Designing a nanobody against a glutathione S-transferase domain protein

The target is a glutathione S-transferase domain protein from Rhodobacterales. Its site spans strands, a helical stretch and neighbouring loops. All structures and binding effects here are predicted by computation, and none is measured.

Target sequence: MTAPDARLTVIQRPLSGNCWKVRLCLAEVQRPYRTVAPEDLPEAAFSRFSRRRRIPVLLEEGRPPLEESAAILLRLARGTDLLPERFGDVVLSWLIWDQAELSKPLALPRHYARTGQSGARAEEIARLRQEAHAGLAFLDGWLSARDWLAGDGFTVADLGLHCYVALAGEGGTDIAPYPAVRAWLDRIRARPRWQPLTA

Starting nanobody: QVQLQESGGGLVQAGGSLRLSCAASGNLSRFILMGWYRQAPGKEREFVAAILSVGVAAYADSVKGRFTISRDNAKNTVYLQMNSLKPEDTAVYYCASDSNKYWGQGTQVTVSS

Predicted structure:
Amino acid sequence: MTAPDARLTVIQRPLSGNCWKVRLCLAEVQRPYRTVAPEDLPEAAFSRFSRRRRIPVLLEEGRPPLEESAAILLRLARGTDLLPERFGDVVLSWLIWDQAELSKPLALPRHYARTGQSGARAEEIARLRQEAHAGLAFLDGWLSARDWLAGDGFTVADLGLHCYVALAGEGGTDIAPYPAVRAWLDRIRARPRWQPLTA
Amino acid sequence: QVQLQESGGGLVQAGGSLRLSCAASGNLSRFILMGWYRQAPGKEREFVAAILSVGVAAYADSVKGRFTISRDNAKNTVYLQMNSLKPEDTAVYYCASDSNKYWGQGTQVTVSS
Repeated sequence: MTAPDARLTVIQRPLSGNCWKVRLCLAEVQRPYRTVAPEDLPEAAFSRFSRRRRIPVLLEEGRPPLEESAAILLRLARGTDLLPERFGDVVLSWLIWDQAELSKPLALPRHYARTGQSGARAEEIARLRQEAHAGLAFLDGWLSARDWLAGDGFTVADLGLHCYVALAGEGGTDIAPYPAVRAWLDRIRARPRWQPLTA
Repeated sequence: QVQLQESGGGLVQAGGSLRLSCAASGNLSRFILMGWYRQAPGKEREFVAAILSVGVAAYADSVKGRFTISRDNAKNTVYLQMNSLKPEDTAVYYCASDSNKYWGQGTQVTVSS
């Protein structure tokens, strides 16, 4: 849902897993937005919007730029069923766990593959893959008795965590051993406004 | 389909001030980023300042502290207030929008010693 006159803008790249989280959230909450690539901004301007020159960045009229995909998800989901008040701390707990335990071991091998670094980084990738499998096994066990990560329904915890899990194969991490994780991905992909990484 | 028109250039003595304006044909609020660039004779066009729709501004080091960019979406206008001007600021100043896709025709600023 992109619109030229939208008052909400995301600095993003289409193939970024973290940016994909934000686009999916915007689709779920049905908010029109515009996108801009960081390459299309002067360096001086981008460095004022992003402390570490990272994406996504949310630009909302009347508010300062907001960084970090997890924070952006919380902002966009506030007041919606994607962030129910009674489970807010549980949703946050999952998003923190993702950043600490799951997202980097999935994302870095993918990054190395996409940038031709897999050979040079093989030992690091092997360690990251072991960490990813440990995180996926935990996630599979949790989901074996539950449809969703937090509470009784789909939240930004599910939306946020699933993106790099869905991309795991691009980094050489096979999710075939995790049937509850695979079923969870199928439930998320069946949502009416779900969009693949590249639409 | 977007036209940008600069005005406010001219001749000024070193230490003086000028205020440039950039009028947009259409609703300025639709542009995420508006900016000013300049080109001195024989040099490449260089970044001067930019401002987001949310009001956050960025400046080249050479003008930081002396120049101020602002935008007035109700008037469809972006401004560049230039203070403490130096002969090195002599250039044609161009207004640009979103990803430098739209450019004005430029306004001459000449700073004499």

Residues are numbered sequentially along each chain, without an antibody numbering scheme. Changes are always in the binder, mostly in its binding loops, the CDRs. Each variant is built on and compared with the current lead, initially the starting nanobody.

Q: What happens with asparagine in place of Val54 in CDR2 and glycine in place of Asp98 in CDR3?

A: The pair is predicted to be beneficial and becomes the current lead. Val54 rested against target Glu60 and Glu61. Asn54 instead hydrogen-bonds to target Thr9 and the backbone of Arg7 and Leu59, as suits an amide that both donates and accepts. Neither residue at 98 makes steady contact. Asparagine looks the likelier cause, but its effect is not isolated.

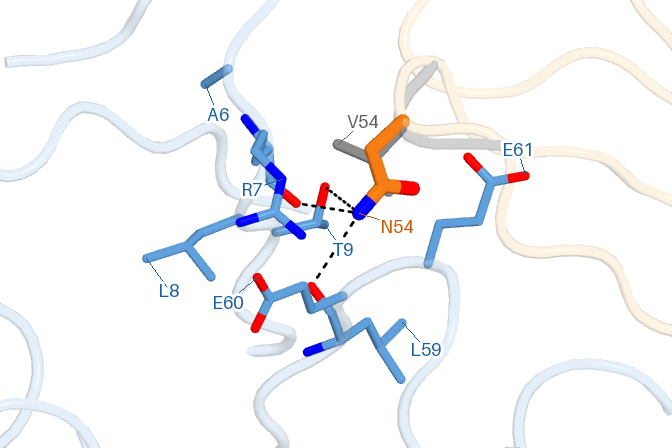
Asparagine in place of Val54 near target Arg7, Thr9 and Leu59, with the old side chain gray, the new orange and target residues blue. Here and below, any dashes link polar atoms that lie close in one sampled model; only those that persist from model to model count as bonds in the text.

Q: What about threonine in place of Leu52 in CDR2?

A: The modelled interaction gets much weaker. Leucine lay against target Thr9, Phe49 and Leu59, and the variant has no reliable pose. Threonine is probably too short and polar for this largely hydrophobic patch.

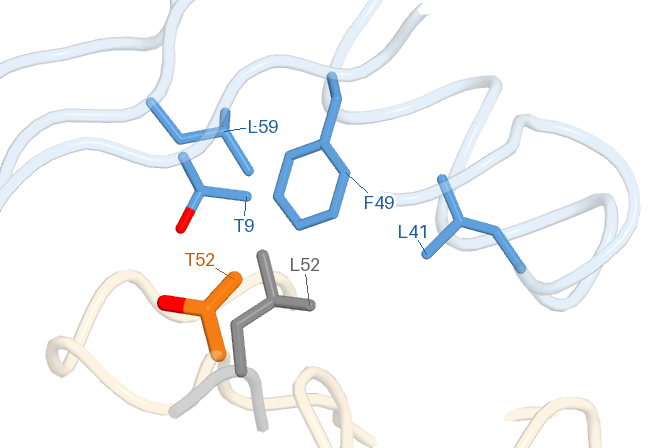
Threonine in place of Leu52, with target Thr9, Phe49 and Leu59.

Q: How does CDR2 take asparagine in place of Ser53 and glycine in place of Ala57?

A: The pair is predicted to be strongly deleterious. Ser53 hydrogen-bonded to target Arg34, while Ala57 only grazed Phe49. The binder's placement becomes uncertain. Asparagine may misalign that bond, or glycine may loosen the loop.

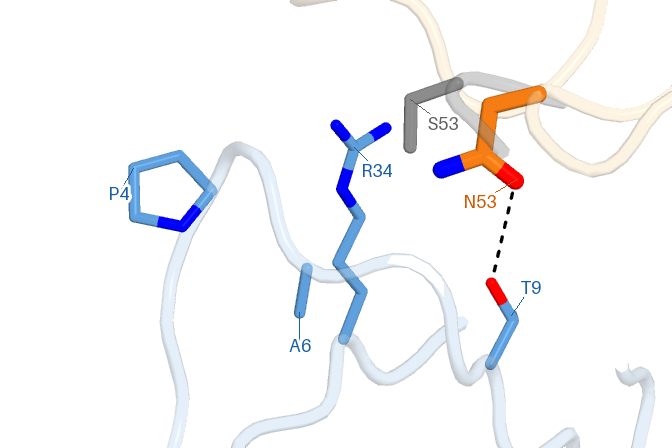
Asparagine in place of Ser53, near target Thr9 and Arg34.

Q: What does aspartate in place of Asn54 do?

A: Predicted binding falls sharply, and no dependable pose emerges. Aspartate keeps asparagine's shape but lacks its side-chain hydrogen-bond donor, which the target backbone at Arg7 and Leu59 may need. Nearby target Glu60 and Glu61 could also repel it.

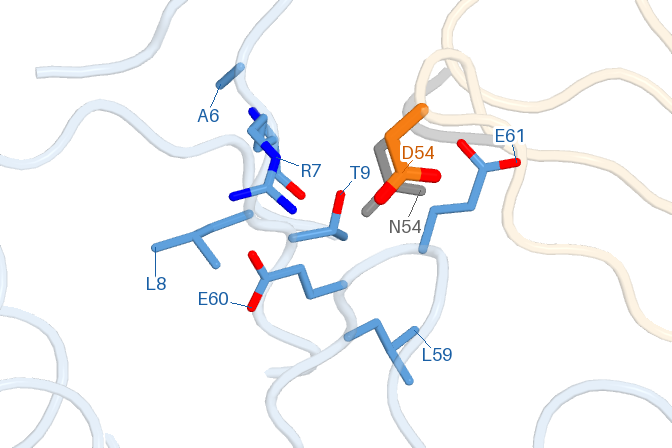
Aspartate in place of Asn54, laid onto the earlier pose near target Arg7, Thr9 and Leu59.

Q: And glycine in place of Ala58 in CDR2?

A: This is predicted to be highly deleterious. Alanine's methyl group sat against target Ala45, Arg48 and Phe49, and the model cannot confidently place the variant. Lost packing and a more flexible backbone could both contribute.

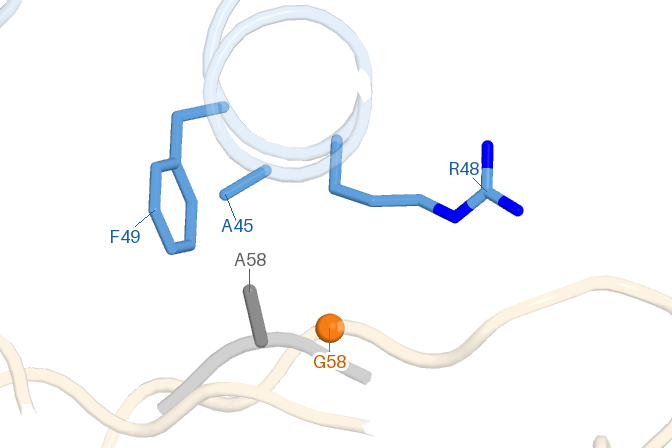
Glycine in place of Ala58, facing target Ala45, Arg48 and Phe49.

Q: What follows from glutamate in place of Ala57?

A: The modelled interaction weakens greatly, leaving no settled pose. Alanine hardly reached target Phe49, so the contacts do not explain a loss this large.

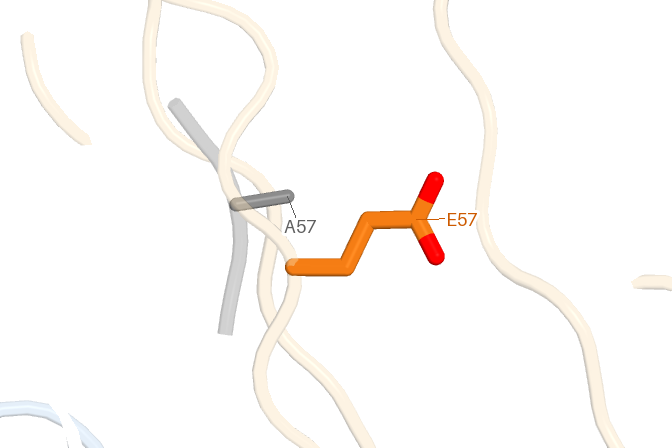
Glutamate in place of Ala57, with no target residue close enough to draw.

Q: How do glutamate in place of Leu52 and isoleucine in place of Val56 fare in CDR2?

A: Together they are predicted to be strongly deleterious. Both original residues touched target Phe49 and Leu59, and Val56 also met Glu60 and Glu61. The pose is now unreliable. Burying a charge at 52 is a plausible cause, though the larger isoleucine could contribute.

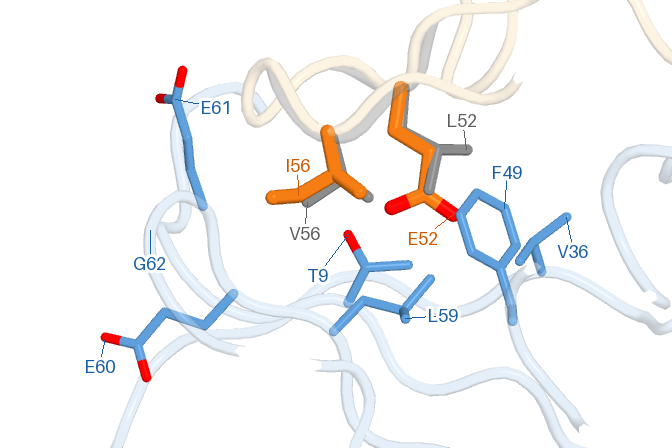
Glutamate in place of Leu52 and isoleucine in place of Val56, laid onto the earlier pose near target Phe49 and Leu59.

Q: What happens with valine in place of Leu33 in CDR1?

A: The modelled interaction gets much stronger, and this becomes the current lead. Leucine touched target Leu41 and Pro42, whereas valine touches only Leu41. Binder Arg30 also loses its backbone hydrogen bond to target Arg34. These losses do not explain the gain, but a shorter hydrophobic side chain may let the surfaces fit more comfortably.

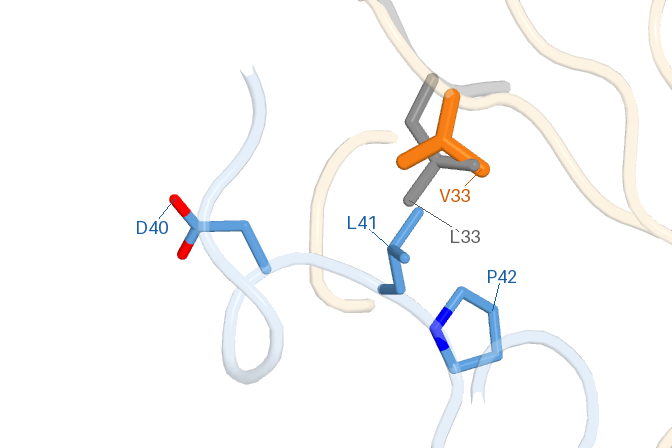
Valine in place of Leu33, beside target Leu41 and Pro42.

Q: What about glycine in place of Ser99 in CDR3?

A: It is predicted to be about neutral, and the current lead stays. Serine rested on target Asp40, which glycine just brushes, suggesting that this side chain adds little.

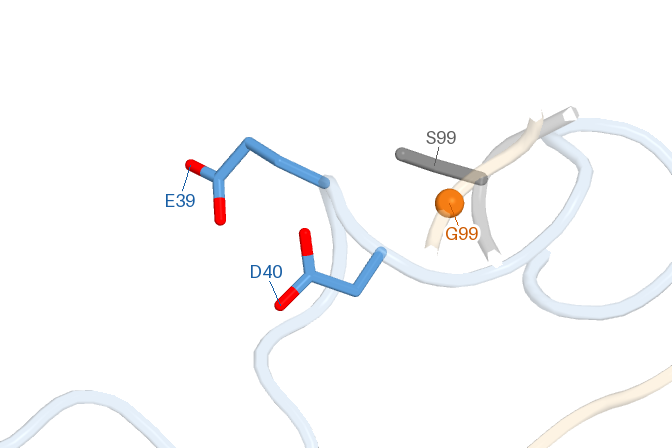
Glycine in place of Ser99, near target Glu39 and Asp40.

Q: What comes of glutamine in place of Leu52 and asparagine in place of Gly55 in CDR2?

A: Predicted binding is far weaker, with no trustworthy pose. In the current lead, Leu52 lightly touches target Thr9, Leu41, Phe49 and Leu59, and Gly55 skims Glu61. Another polar residue at 52 fits a preference for hydrophobic character there, although Asn55 may share the blame.

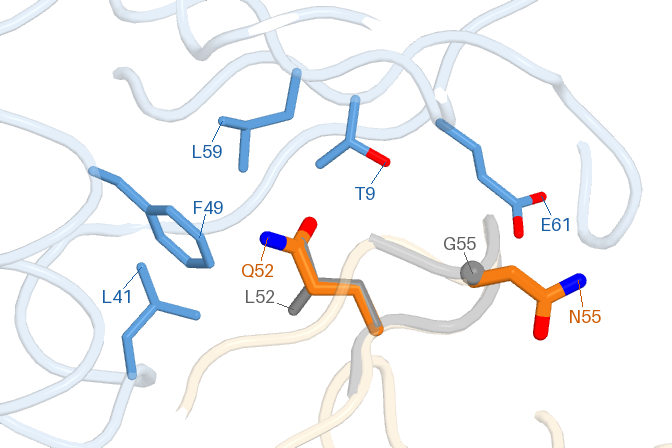
Glutamine in place of Leu52 and asparagine in place of Gly55, laid onto the earlier pose near target Phe49, Leu59 and Glu61.

Q: How does arginine in place of Asn54 perform?

A: It is predicted to be strongly deleterious. Arginine lies against target Glu61 but gives up the hydrogen bonds to Arg7, Thr9 and Leu59. Binder Ser53 loses its bond to target Arg34, and binder Val56 leaves target Glu60 and Glu61. With aspartate also unfavorable, the position seems to prefer a compact, neutral side chain.

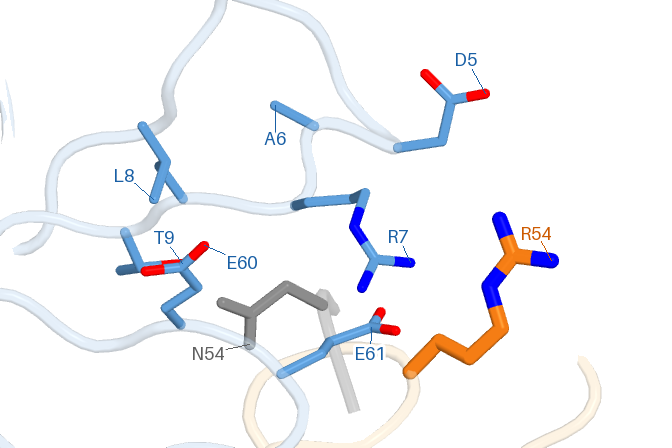
Arginine in place of Asn54, near target Arg7, Thr9 and Glu61.

Q: And alanine in place of Ser53 with tyrosine in place of Asn54?

A: The modelled interaction gets far weaker, and the pose is left in doubt. The changes remove both the hydroxyl that bonded to target Arg34 and the amide that bonded to Arg7, Thr9 and Leu59. Either loss, or tyrosine's bulk, could be responsible.

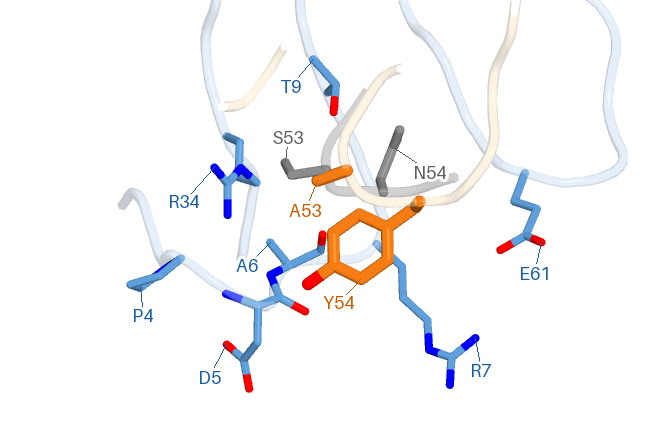
Alanine in place of Ser53 and tyrosine in place of Asn54, near target Arg7, Thr9 and Arg34.

Q: What happens with leucine in place of Val33 and isoleucine in place of Ala58?

A: The pair is predicted to be highly deleterious, with no convincing pose. It reverses the favorable change beside target Leu41 and adds bulk against target Ala45, Arg48 and Phe49. Earlier designs held a pose with Leu33, so crowding by Ile58 may add to the damage.

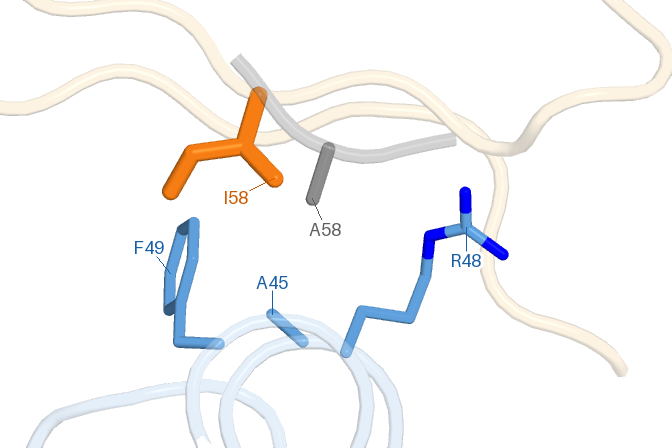
Isoleucine in place of Ala58, facing target Ala45, Arg48 and Phe49.

Q: How does CDR2 take valine in place of Ala50 and serine in place of Gly55?

A: The predicted effect is roughly neutral, so neither is kept. Val50 and Ser55 turn glancing contacts with target Pro42 and Glu61, respectively, into firmer packing, and binder Val33 reaches target Val36. There appears to be room here, but little reward for filling it.

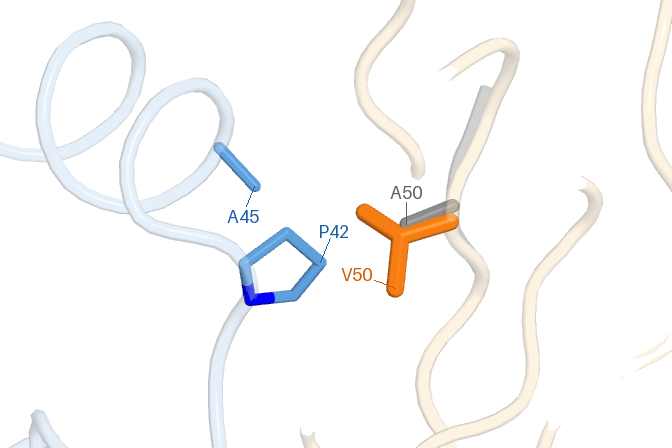
Valine in place of Ala50, near target Pro42 and Ala45.

Q: What about tyrosine in place of Ser53 and alanine in place of Gly98?

A: Modelled binding weakens greatly. Tyrosine leans on target Arg34 without serine's hydrogen bond, and binder Asn54 stops packing against target Arg7. Ala98 loses glycine's faint contact with target Asp40. The ring may displace CDR2, though the two effects are not separated.

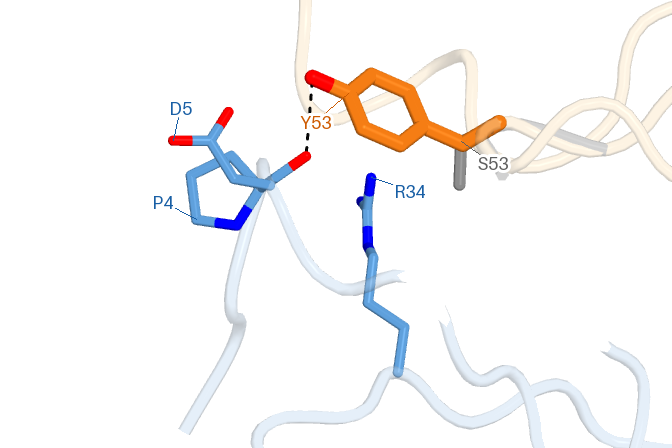
Tyrosine in place of Ser53, beside target Arg34.

Q: What follows from isoleucine in place of Phe31 in CDR1 and glycine in place of Asn100 in CDR3?

A: The pair is predicted to be beneficial and is kept. Neither old residue had steady contact; Ile31 only grazes target Arg34, and Gly100 makes no steady contact. However, binder Arg30 regains its backbone hydrogen bond to target Arg34, and binder Ser99 gains a backbone-to-backbone bond with target Asp40. The benefit may therefore come indirectly, through loop shape.

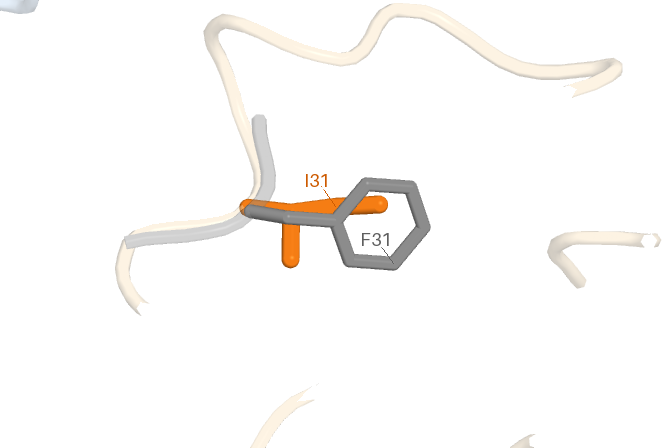
Isoleucine in place of Phe31, with no target residue close enough to draw.

This variant is the best overall, carrying Ile31, Val33, Asn54, Gly98 and Gly100. Its modelled interface is confident, and its predicted binding is far stronger than the starting nanobody's.

Final nanobody: QVQLQESGGGLVQAGGSLRLSCAASGNLSRIIVMGWYRQAPGKEREFVAAILSNGVAAYADSVKGRFTISRDNAKNTVYLQMNSLKPEDTAVYYCASGSGKYWGQGTQVTVSS

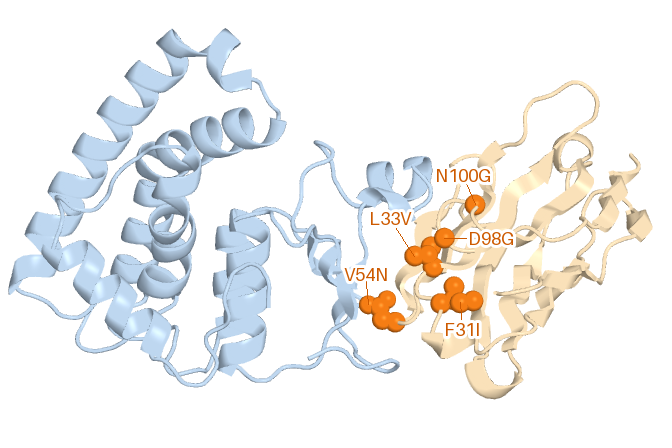
The final complex, with the target pale blue, the binder pale orange and side chains that differ from the start as orange spheres.

The predictions favor a closely fitted CDR2. Binder position 54 suits asparagine, bonding to target Arg7, Thr9 and Leu59, and 53 appears to suit serine, bonding to target Arg34. Hydrophobic Leu52 and Val56 sit by target Thr9, Phe49 and Leu59, with small Ala58 against target Ala45 and Phe49. In CDR1, valine is favored over leucine at 33, beside target Leu41.

Backbone hydrogen bonds from CDR1 to target Arg34 and from CDR3 to target Asp40 support this core. In the binder's framework, Tyr37 and Phe47 cover target Pro42, and Asp61 forms a salt bridge with target Arg48, though none of these was varied.

The predictions argue against polar residues at binder position 52, charge at 54, glutamate at 57 and glycine at 58. They also disfavor bulk at 53, 54 and 58, although that evidence comes mostly from paired changes.